The target was Gp28, from Bifidobacterium, with this sequence: MASNVSAYLEEGVKSVFVKTLADMKTPKISELTGVGATELSFYIVPNGWKPTRSQDSIDDGREGTATVGKILGPKKFDNGEVEVLDNVNRKDADNAAVVTLTEGTQGYIVRRRGPEASVDWAAGDVVSVYKVAIGMKNPVAHASNARQTSTISFAIDPSSLIETATVATA

The starting design was a 66-residue minibinder: NKEIRRLRKKIRKAYKKILKYRKQIFMDDDYSDDEIEEILAKLSKEVKVFQKLMKQLAKAEEKAAQ

Computed backbone of the complex, before any changes:
């Protein structure tokens, strides 16, 4: 049952970039596997996926004590980043993530944490849908020249769904 | 369906190789830069194999659902 352990690591995550989704709450299998979809699985390094969403807290106006209560404010448009394989000057290198996620690109990154990427998308799969605008690429300094990677920054739209979307058949 | 089972079996074999290569590249520190470059080439090849098989599986599943 080695696949059960892998489901919670980056290797156990299925990731795809798509330009368009008809309904972010219900990504269709055809949209996730179609011509305009780019598989991101296996290009993201371990611990390389770092989305950030924040929600402001608003101080409670009950002054006169040492304790200040907090209430939740509106969601903010956050930045995230993803570290991916990027061997720029290798002829046989596969840099599909960097080639697809270029500065100014807009679209959606859809991620499923388990089952692992070897299991196809299925109706009812719970996924995150990140509506993104892709920013700058920054090469990462490594001690090894063979393990070249880059971080790709992206802005995350507040409408993004964190494991509250489900895959649909049609 | 025999084709779908065959494709799933091949996909799992490719997936296991990909996990092995990724572990060698990112988690093991026993390899020289030259060895890592060879493993990266194997990873790239296997990811392409995996992606091709996944597309074939999607088509086979669509056809079976008609």
């Amino acid at each position: 049952m080695a696949s059960n352990v892998s489901a919670y690591l980056e290797e156990g995550v299925k990731s795809v970039f798509v330009k368009t989704l008809a309904d972010m709450k219900t990504p269709k299998i055809s949209e996730l596997t179609g011509v305009g979809a780019t598989e991101l699985s296996f290009y993201i390094v371990p611990n390389g996926w770092k989305p950030t969403r924040s929600q402001d807290s608003i101080d409670d106006g009950r002054e006169g004590t040492a304790t200040v209560g907090k209430i939740l404010g509106p969601k903010k448009f956050d930045n995230g980043e993803v570290e991916v394989l990027d061997n720029v000057n290798r002829k046989d290198a596969d840099n599909a993530a960097v080639v697809t996620l270029t500065e100014g690109t807009q679209g959606y990154i859809v991620r499923r944490r388990g089952p692992e990427a070897s299991v196809d998308w299925a109706a009812g799969d719970v996924v995150s849908v990140y509506k993104v605008a892709i920013g700058m690429k920054n090469p990462v300094a490594h001690a090894s020249n063979a393990r070249q990677t880059s971080t790709i920054s992206f802005a995350i739209d507040p409408s993004s769904l964190i494991e509250t979307a489900t895959v649909a058949t049609a | 369906n025999k084709e779908i089972r065959r494709l799933r079996k091949k996909i799992r074999k490719a997936y296991k190789k990909i996990l092995k290569y990724r572990k060698q590249i990112f988690m093991d520190d026993d390899y020289s830069d030259d060895e890592i470059e060879e493993i990266l080439a194997k990873l790239s090849k296997e990811v392409k194999v995996f992606q091709k098989l996944m597309k074939q599986l999607a088509k086979a599943e669509e056809k079976a659902a008609q």

Every structure and outcome here was predicted by computation, and none was measured.

The first candidate carried I11R, D33I, E37D and Q51L. The binder's Ile11 had rested on the target's Ser118, while its Asp33, Glu37 and Gln51 hydrogen-bonded to target Ser144, Arg90 and Tyr43, respectively. In the prediction, this variant behaved as a compromised binder, so the starting design remained the baseline, the best so far. The new Arg11 paired with target Asp120, but those hydrogen bonds disappeared, which probably outweighed the gain.

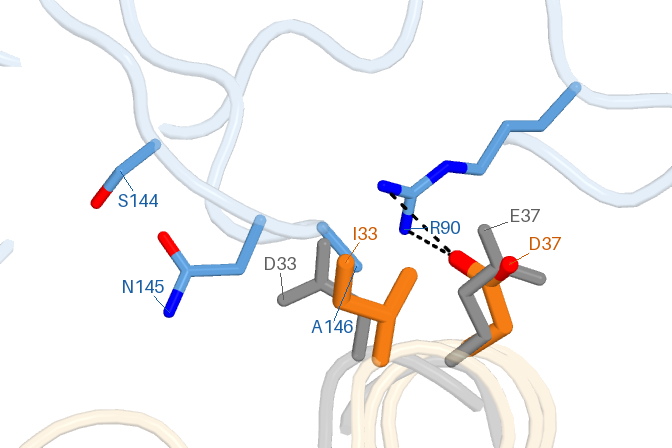
D33I and E37D are shown near target Arg90, Ser144 and Ala146, with old side chains gray, new ones orange and target residues blue. Dashes in these pictures mark polar contacts in a single prediction; some don't hold up in repeat predictions, and the text doesn't count them.

Next came L19I, F26H, L43N and Q51R. The binder's Leu19 had touched target Glu11, and its Phe26 had covered target Val45, Pro46 and Leu85. Its Leu43 grazed that same leucine, and its Gln51 bonded to target Tyr43. With these mutations, the complex was expected to form far less readily. No reliable binding position emerged, so we can only suspect that polar side chains suited the hydrophobic patch poorly.

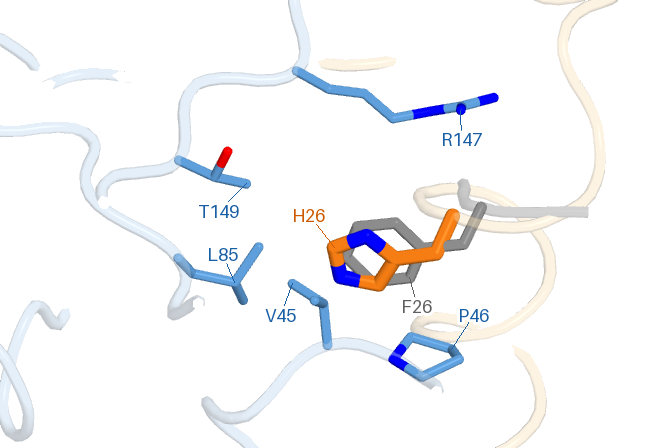
F26H is shown with target Val45, Pro46 and Leu85.

Then we had I18L, R22T, F26L and E37L. The binder's Arg22, on its first helix, had formed a salt bridge with target Glu11 and hydrogen bonds to the target backbone at Phe42 and Ile44. Binder Ile18, Phe26 and Glu37 lay against the target's Phe42, hydrophobic patch and Arg90, respectively. The predicted affinity trailed that of the baseline. The leucines kept their packing, but threonine was too short to replace arginine's bonds, a likely source of the loss.

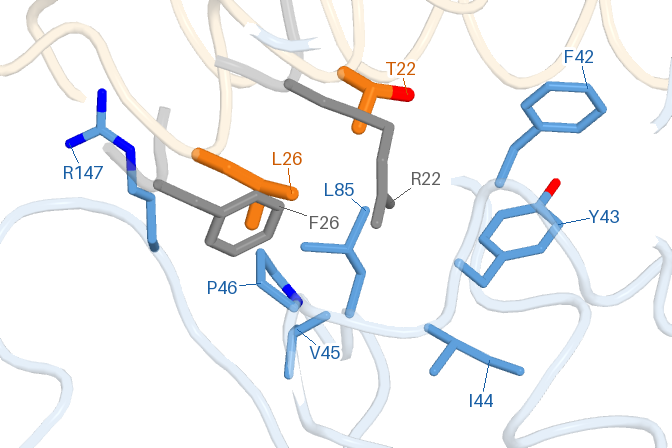
R22T and F26L appear beside target Phe42, Ile44, Val45 and Pro46.

Y15M, R22W, F26Y and E61A again replaced the binder's Arg22 and Phe26. They also removed its Tyr15, bonded to the backbone of target Glu11, and its Glu61, near the like-charged target Asp120. This candidate was modelled as a poorer binder than the baseline. The binder shifted, and tryptophan packed broadly while keeping the bond to target Ile44. Extra surface apparently could not make up for the polar contacts lost.

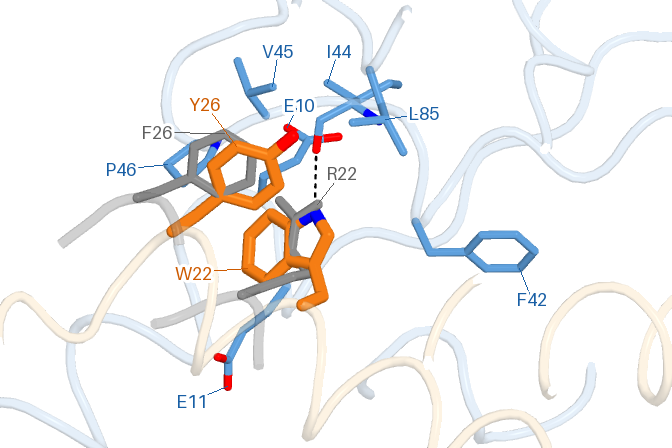
R22W and F26Y are drawn with target Glu11, Phe42, Ile44 and Pro46.

L19M and E37D changed the binder's leucine against target Glu11 and its glutamate paired with target Arg90. The complex was predicted to form about as readily as before, and the baseline stayed. Methionine additionally reached target Leu9, and aspartate kept the salt bridge, so conserving the chemistry seemed to conserve the result.

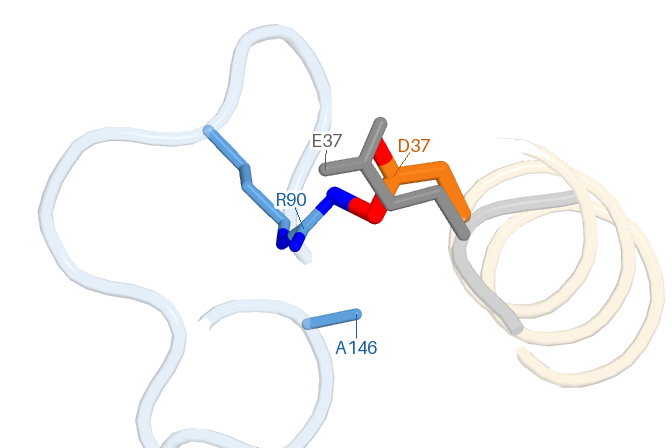
E37D is shown near target Arg90 and Ala146.

Before I25E and D33E, the backbone of binder Ile25 had bonded to target Arg147, and binder Asp33 had bonded to target Ser144. The computed affinity of this pair fell below the baseline's. The glutamates paired with target Arg147 and Arg90, but the binder moved, and its Tyr15 and Leu19 let go of target Glu11. The new salt bridges may have come at the expense of the first helix's fit.

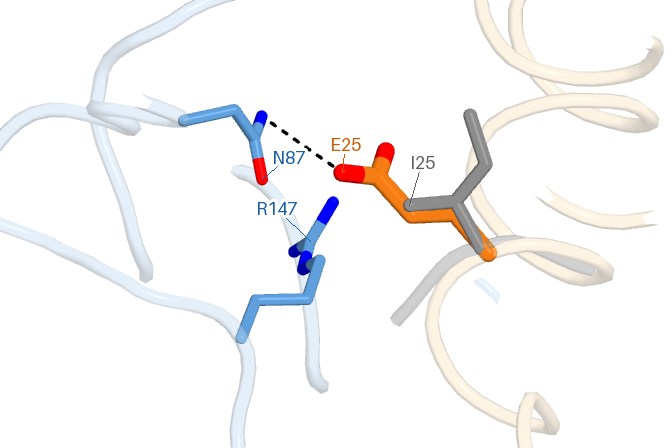
I25E appears with target Asn87 and Arg147, the old binder overlaid on the new pose.

Another candidate combined Y15S, F26L, D28E and L43V. The binder's Tyr15 had lain across target Phe42, Glu116 and Ser118, and its Phe26 on the hydrophobic patch. Its Asp28 and Leu43 only brushed the target. In the model, this variant behaved as a severely compromised binder. It had no trustworthy placement to inspect, though shrinking both aromatic residues plausibly removed too much packing.

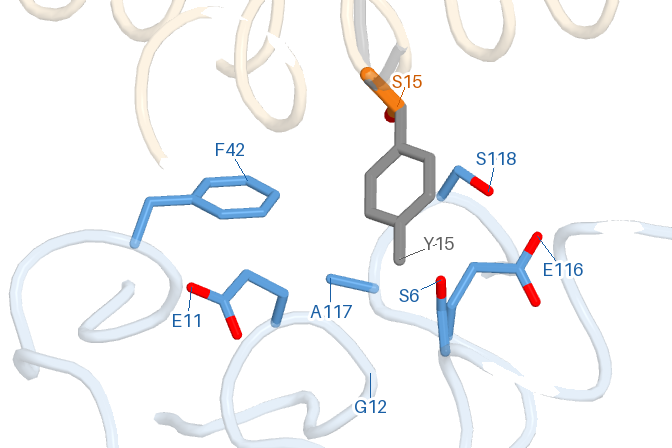
Y15S is overlaid on the earlier design's pose, near target Glu11, Phe42 and Ser118.

R12K, Y15E, E37D and K55R revisited binder Tyr15. They also changed binder Arg12 and Glu37, paired with target Glu116 and Arg90, and binder Lys55, which had no steady partner. The complex was expected to form less readily. Both salt bridges survived, and the new Glu15 bonded to target Ala117 and Ser118. However, it lost tyrosine's bond to target Glu11 and sat near the negative target Glu116, perhaps a poor trade in this setting.

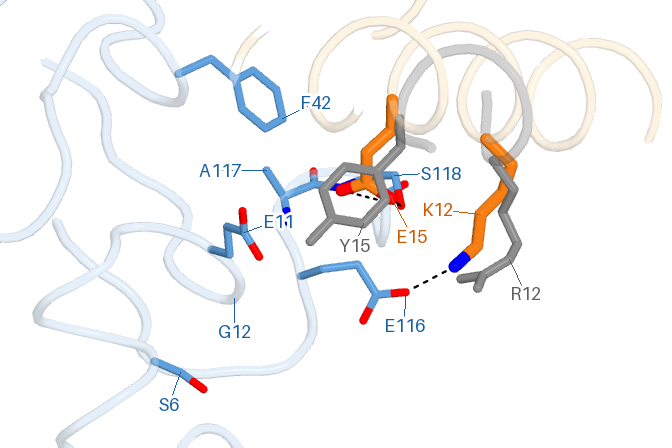
Y15E and R12K are shown with target Glu11, Glu116, Ala117 and Ser118.

With R12Q, F26L, D28L and E61R, the binder changed where it had met target Glu116, the hydrophobic patch, Arg147 and Asp120, respectively. The modelled affinity trailed the baseline's. The new Arg61 turned a likely repulsion into a salt bridge, but the binder shifted, losing its salt bridge to target Glu116 and hydrogen bonds to target Arg147 and Ser144. Those losses probably mattered more.

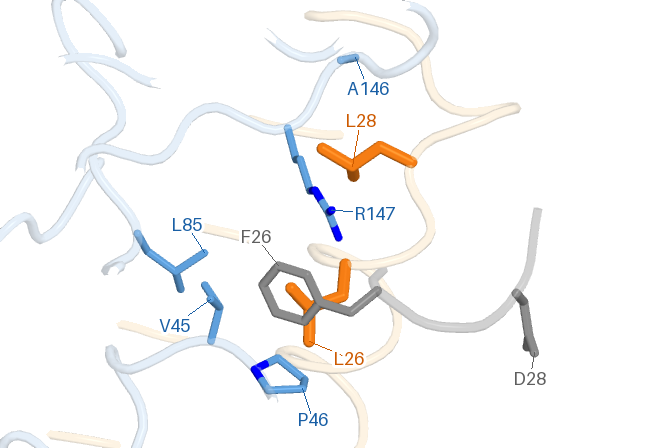
F26L and D28L appear beside target Val45, Pro46, Ala146 and Arg147.

F26L and M27Y altered neighbors at the end of the binder's first helix, both of which had touched target Pro46. The variant behaved as an improved binder in the prediction and became the baseline. Leucine stayed on target Val45 and Pro46, while tyrosine reached target Met1. The binder resettled, bringing its Arg8 to target Asp120 and its Ile25 onto target Leu85. That seating may explain the gain, though neither mutation was tested alone.

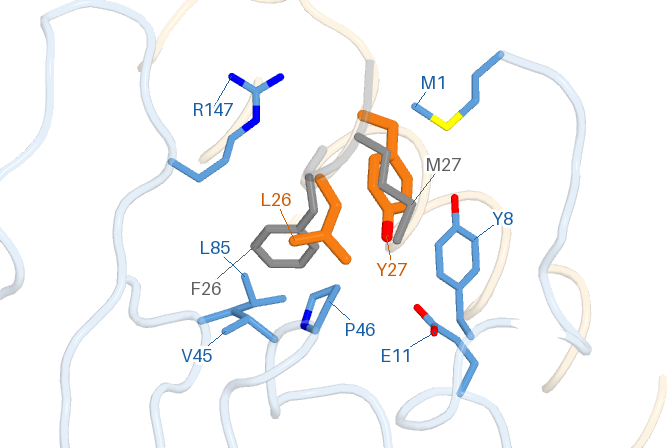
F26L and M27Y are drawn with target Met1, Val45, Pro46 and Leu85.

On that baseline came L19F, K23D, Y31F and E61S. Binder Leu19 had rested on target Phe42, and binder Glu61 lay near target Asp120, while the other two positions made little or no contact. The complex was predicted to form far less readily. Phenylalanine reached target Glu11 and Phe42, but the binder moved, and its Arg22 lost the backbone bond to that Phe42. The larger ring may have crowded the arginine.

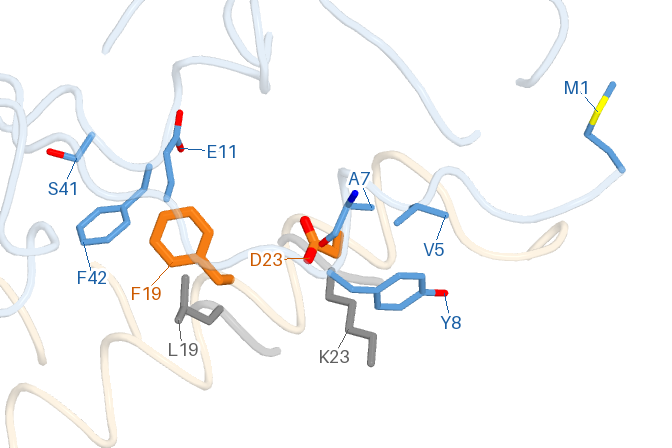
L19F and K23D are shown near target Tyr8, Glu11 and Phe42.

E37L, S44G, M54F and K55R all lay on the binder's second helix. In order, the old residues had met target Asn87 and Arg90; Tyr43 and Asp94; Ser118 and Asp120; and, faintly, Thr33 and Val35. The predicted affinity roughly equalled the baseline's, and nothing was carried forward. Phenylalanine and arginine packed more extensively, possibly offsetting the lost hydrogen bonds to target Asn87 and Tyr43.

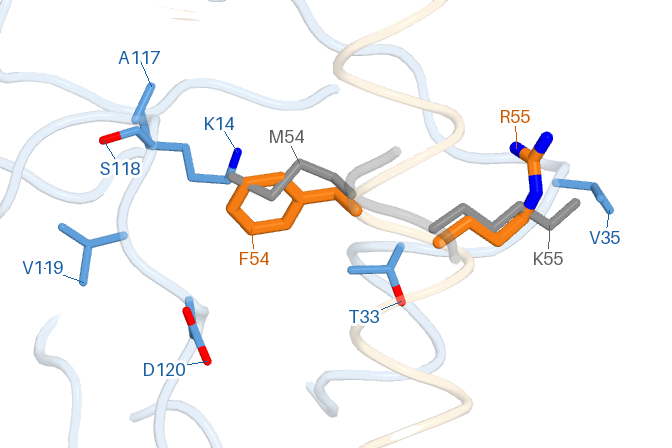
M54F and K55R appear with target Lys14, Val35, Ser118 and Asp120.

Next were R12K, Y27F, S44F and M54H. Binder Ser44 had bonded to target Tyr43, binder Tyr27 had touched target Met1, and binder Arg12 and Met54 had lain by target Ser118. This candidate was modelled as a weaker binder. Its Phe44 spread from target Tyr43 to Asn95 without serine's hydrogen bond, and its Ile25 and Leu26 lost some hydrophobic packing. Bulk at binder position 44 may have disturbed that fit.

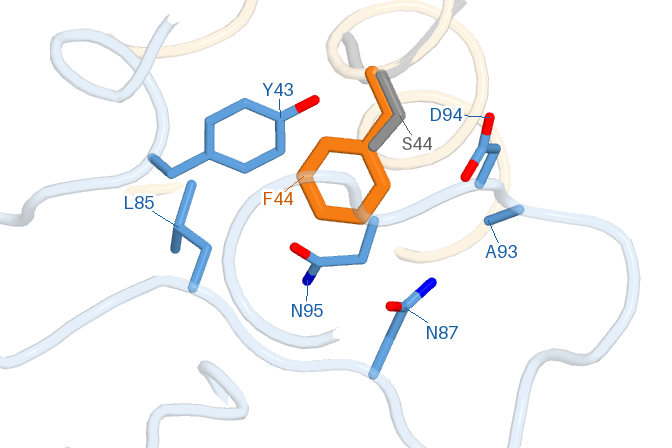
S44F is shown among target Tyr43, Leu85, Asn87, Asp94 and Asn95.

I11S, R22H, E38Y and K48T replaced the binder's isoleucine on target Ser118 and its charged partners for target Glu11, Arg90 and Asp94. The complex was expected to form much less readily. No dependable arrangement was found, so contacts could not explain the result, though giving up those salt bridges and arginine's backbone bonds was a plausible cause.

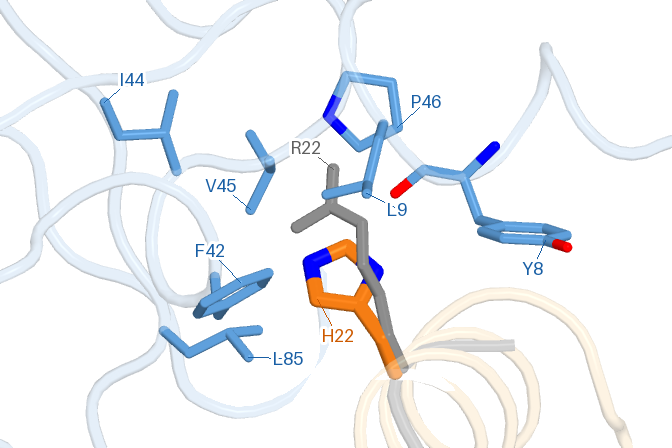
R22H is drawn with target Phe42, Ile44 and Pro46.

E38A and S44L changed the binder's glutamate paired with target Arg90 and its serine bonded to target Tyr43. The computed affinity fell short of the baseline's. Alanine hardly reached the arginine, and leucine lay against target Tyr43, Asp94 and Asn95. The missing salt bridge could have been responsible, as could a greasy side chain in polar surroundings.

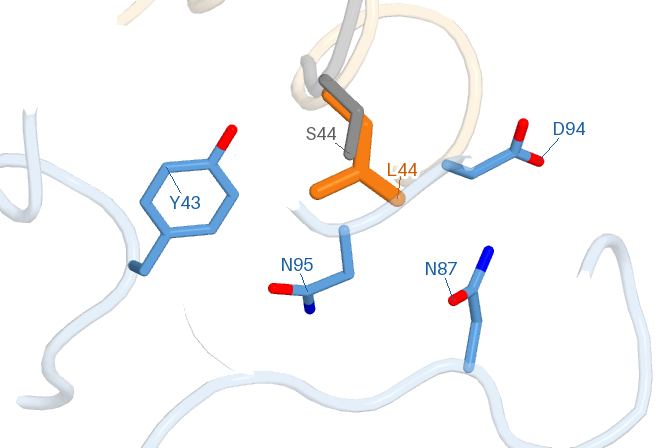
S44L appears beside target Tyr43, Asp94 and Asn95.

Then came Y15E, I18L, E37D and K55R. Binder Tyr15 and Ile18 had shared target Phe42, binder Glu37 had met target Asn87 and Arg90, and binder Lys55 had grazed target Thr33 and Val35. This variant behaved as a better binder in the model, and all four mutations joined the baseline. Glutamate bonded to the side chain and backbone of target Ser118, despite the nearby target Glu116. Leucine and aspartate kept their predecessors' partners, and arginine lay along target Thr33, Gly34 and Val35.

Three of these mutations had fared worse alongside R12K on the starting design. One possible difference was that binder Tyr15 now had no bond to target Glu11 left to lose.

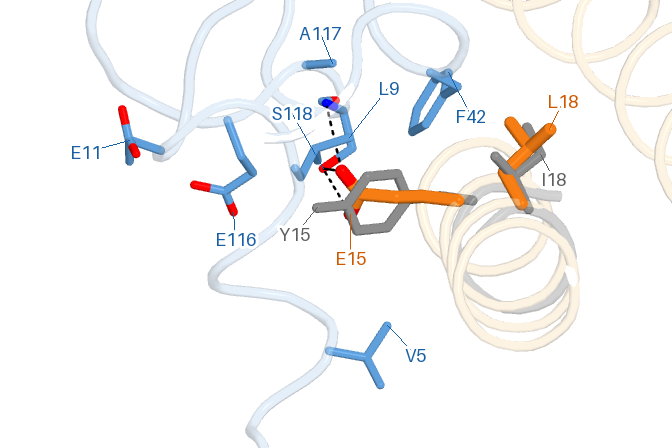
Y15E and I18L are shown with target Phe42, Glu116 and Ser118.

R22L, Y27L, I36L and A41L put leucine in place of the binder's backbone-bonding arginine and of residues touching target Tyr8, Gln148 and Arg90. The complex was predicted to form far less readily than the new baseline's. Binder Leu22 touched target Leu9, but its side chain could donate no hydrogen bonds to target Phe42 or Ile44, which was probably the main cost.

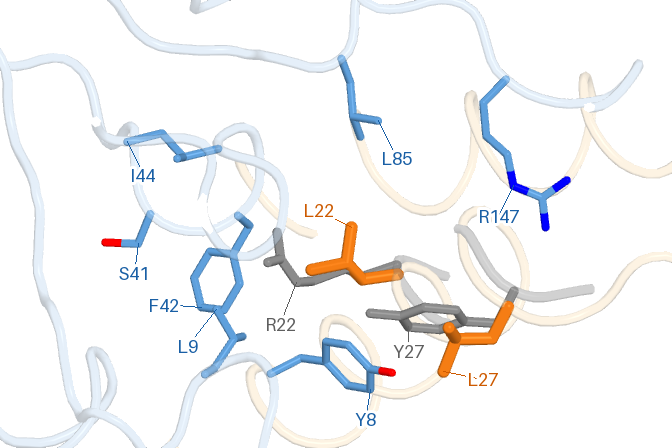
R22L and Y27L appear near target Tyr8, Leu9, Phe42 and Ile44.

Before L18N and L40F, binder Leu18 had rested on target Phe42, and binder Leu40 against target Leu85, Asp86 and Asn87. The expected affinity trailed the baseline's by a wide margin. The binder adopted a different pose, with asparagine lacking a steady partner and phenylalanine on target Arg90. Either the lost hydrophobic contact or the added bulk could have dislodged it.

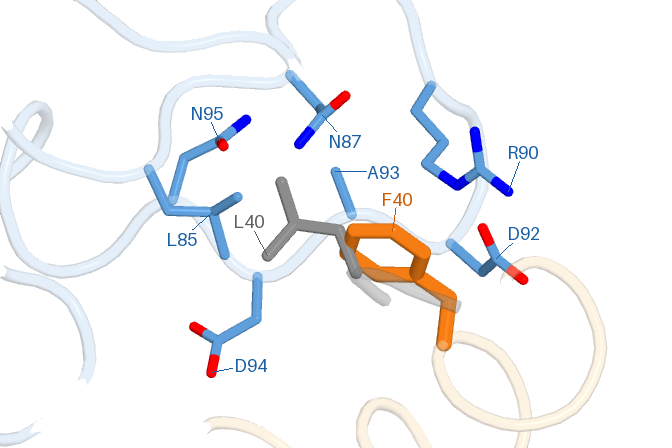
L40F is drawn with target Leu85, Asn87 and Arg90.

L40A and K48R changed that same binder Leu40 and a lysine that had only skimmed target Asp94. The variant behaved as a compromised binder in the prediction. Arginine gained a salt bridge to that aspartate, but alanine reached only target Asn87, suggesting that leucine's packing was worth more than the new charge pair.

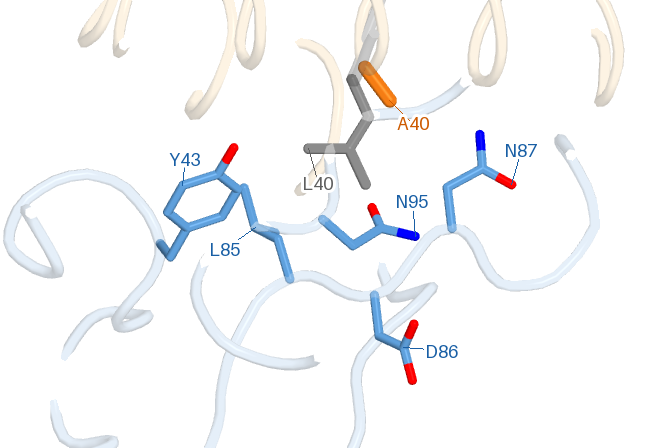
L40A is shown beside target Leu85, Asp86 and Asn87.

The best design overall therefore carried Y15E, I18L, F26L, M27Y, E37D and K55R. It was predicted to bind far better than the start, with a confidently modelled interface, and this was its sequence: NKEIRRLRKKIRKAEKKLLKYRKQILYDDDYSDDEIDEILAKLSKEVKVFQKLMRQLAKAEEKAAQ

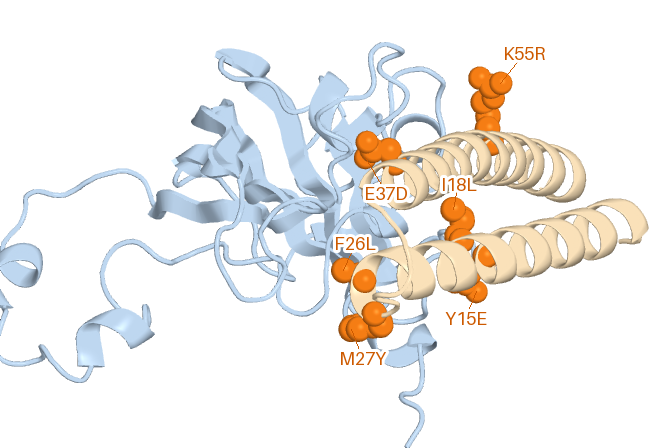
The whole final complex shows the target in pale blue and the binder in pale orange, with side chains that differ from the start as orange spheres.

So what did Gp28 want from a binder? Mutations always came in groups, so each lesson is an inference. On the binder's first helix, the predictions favored arginine at 22, bonding to the target backbone at Phe42 and Ile44, and every candidate that replaced it fared worse. They favored aliphatic side chains at 18 and 19 against target Phe42, and leucine at 26 on target Val45, Pro46 and Leu85, accompanied by tyrosine at 27. Glutamate at 15, bonded to target Ser118, suited only the later combination.

On the binder's second helix, they favored leucine at 40 over larger or smaller residues, and a small side chain at 44, such as serine bonded to target Tyr43. The best design also placed aspartate at 37 by target Arg90 and arginine at 55 along target Thr33 to Val35. The predictions argued against polar residues on the hydrophobic patches, against bulk at binder position 44, and against counting on a new salt bridge to repay lost packing or hydrogen bonds.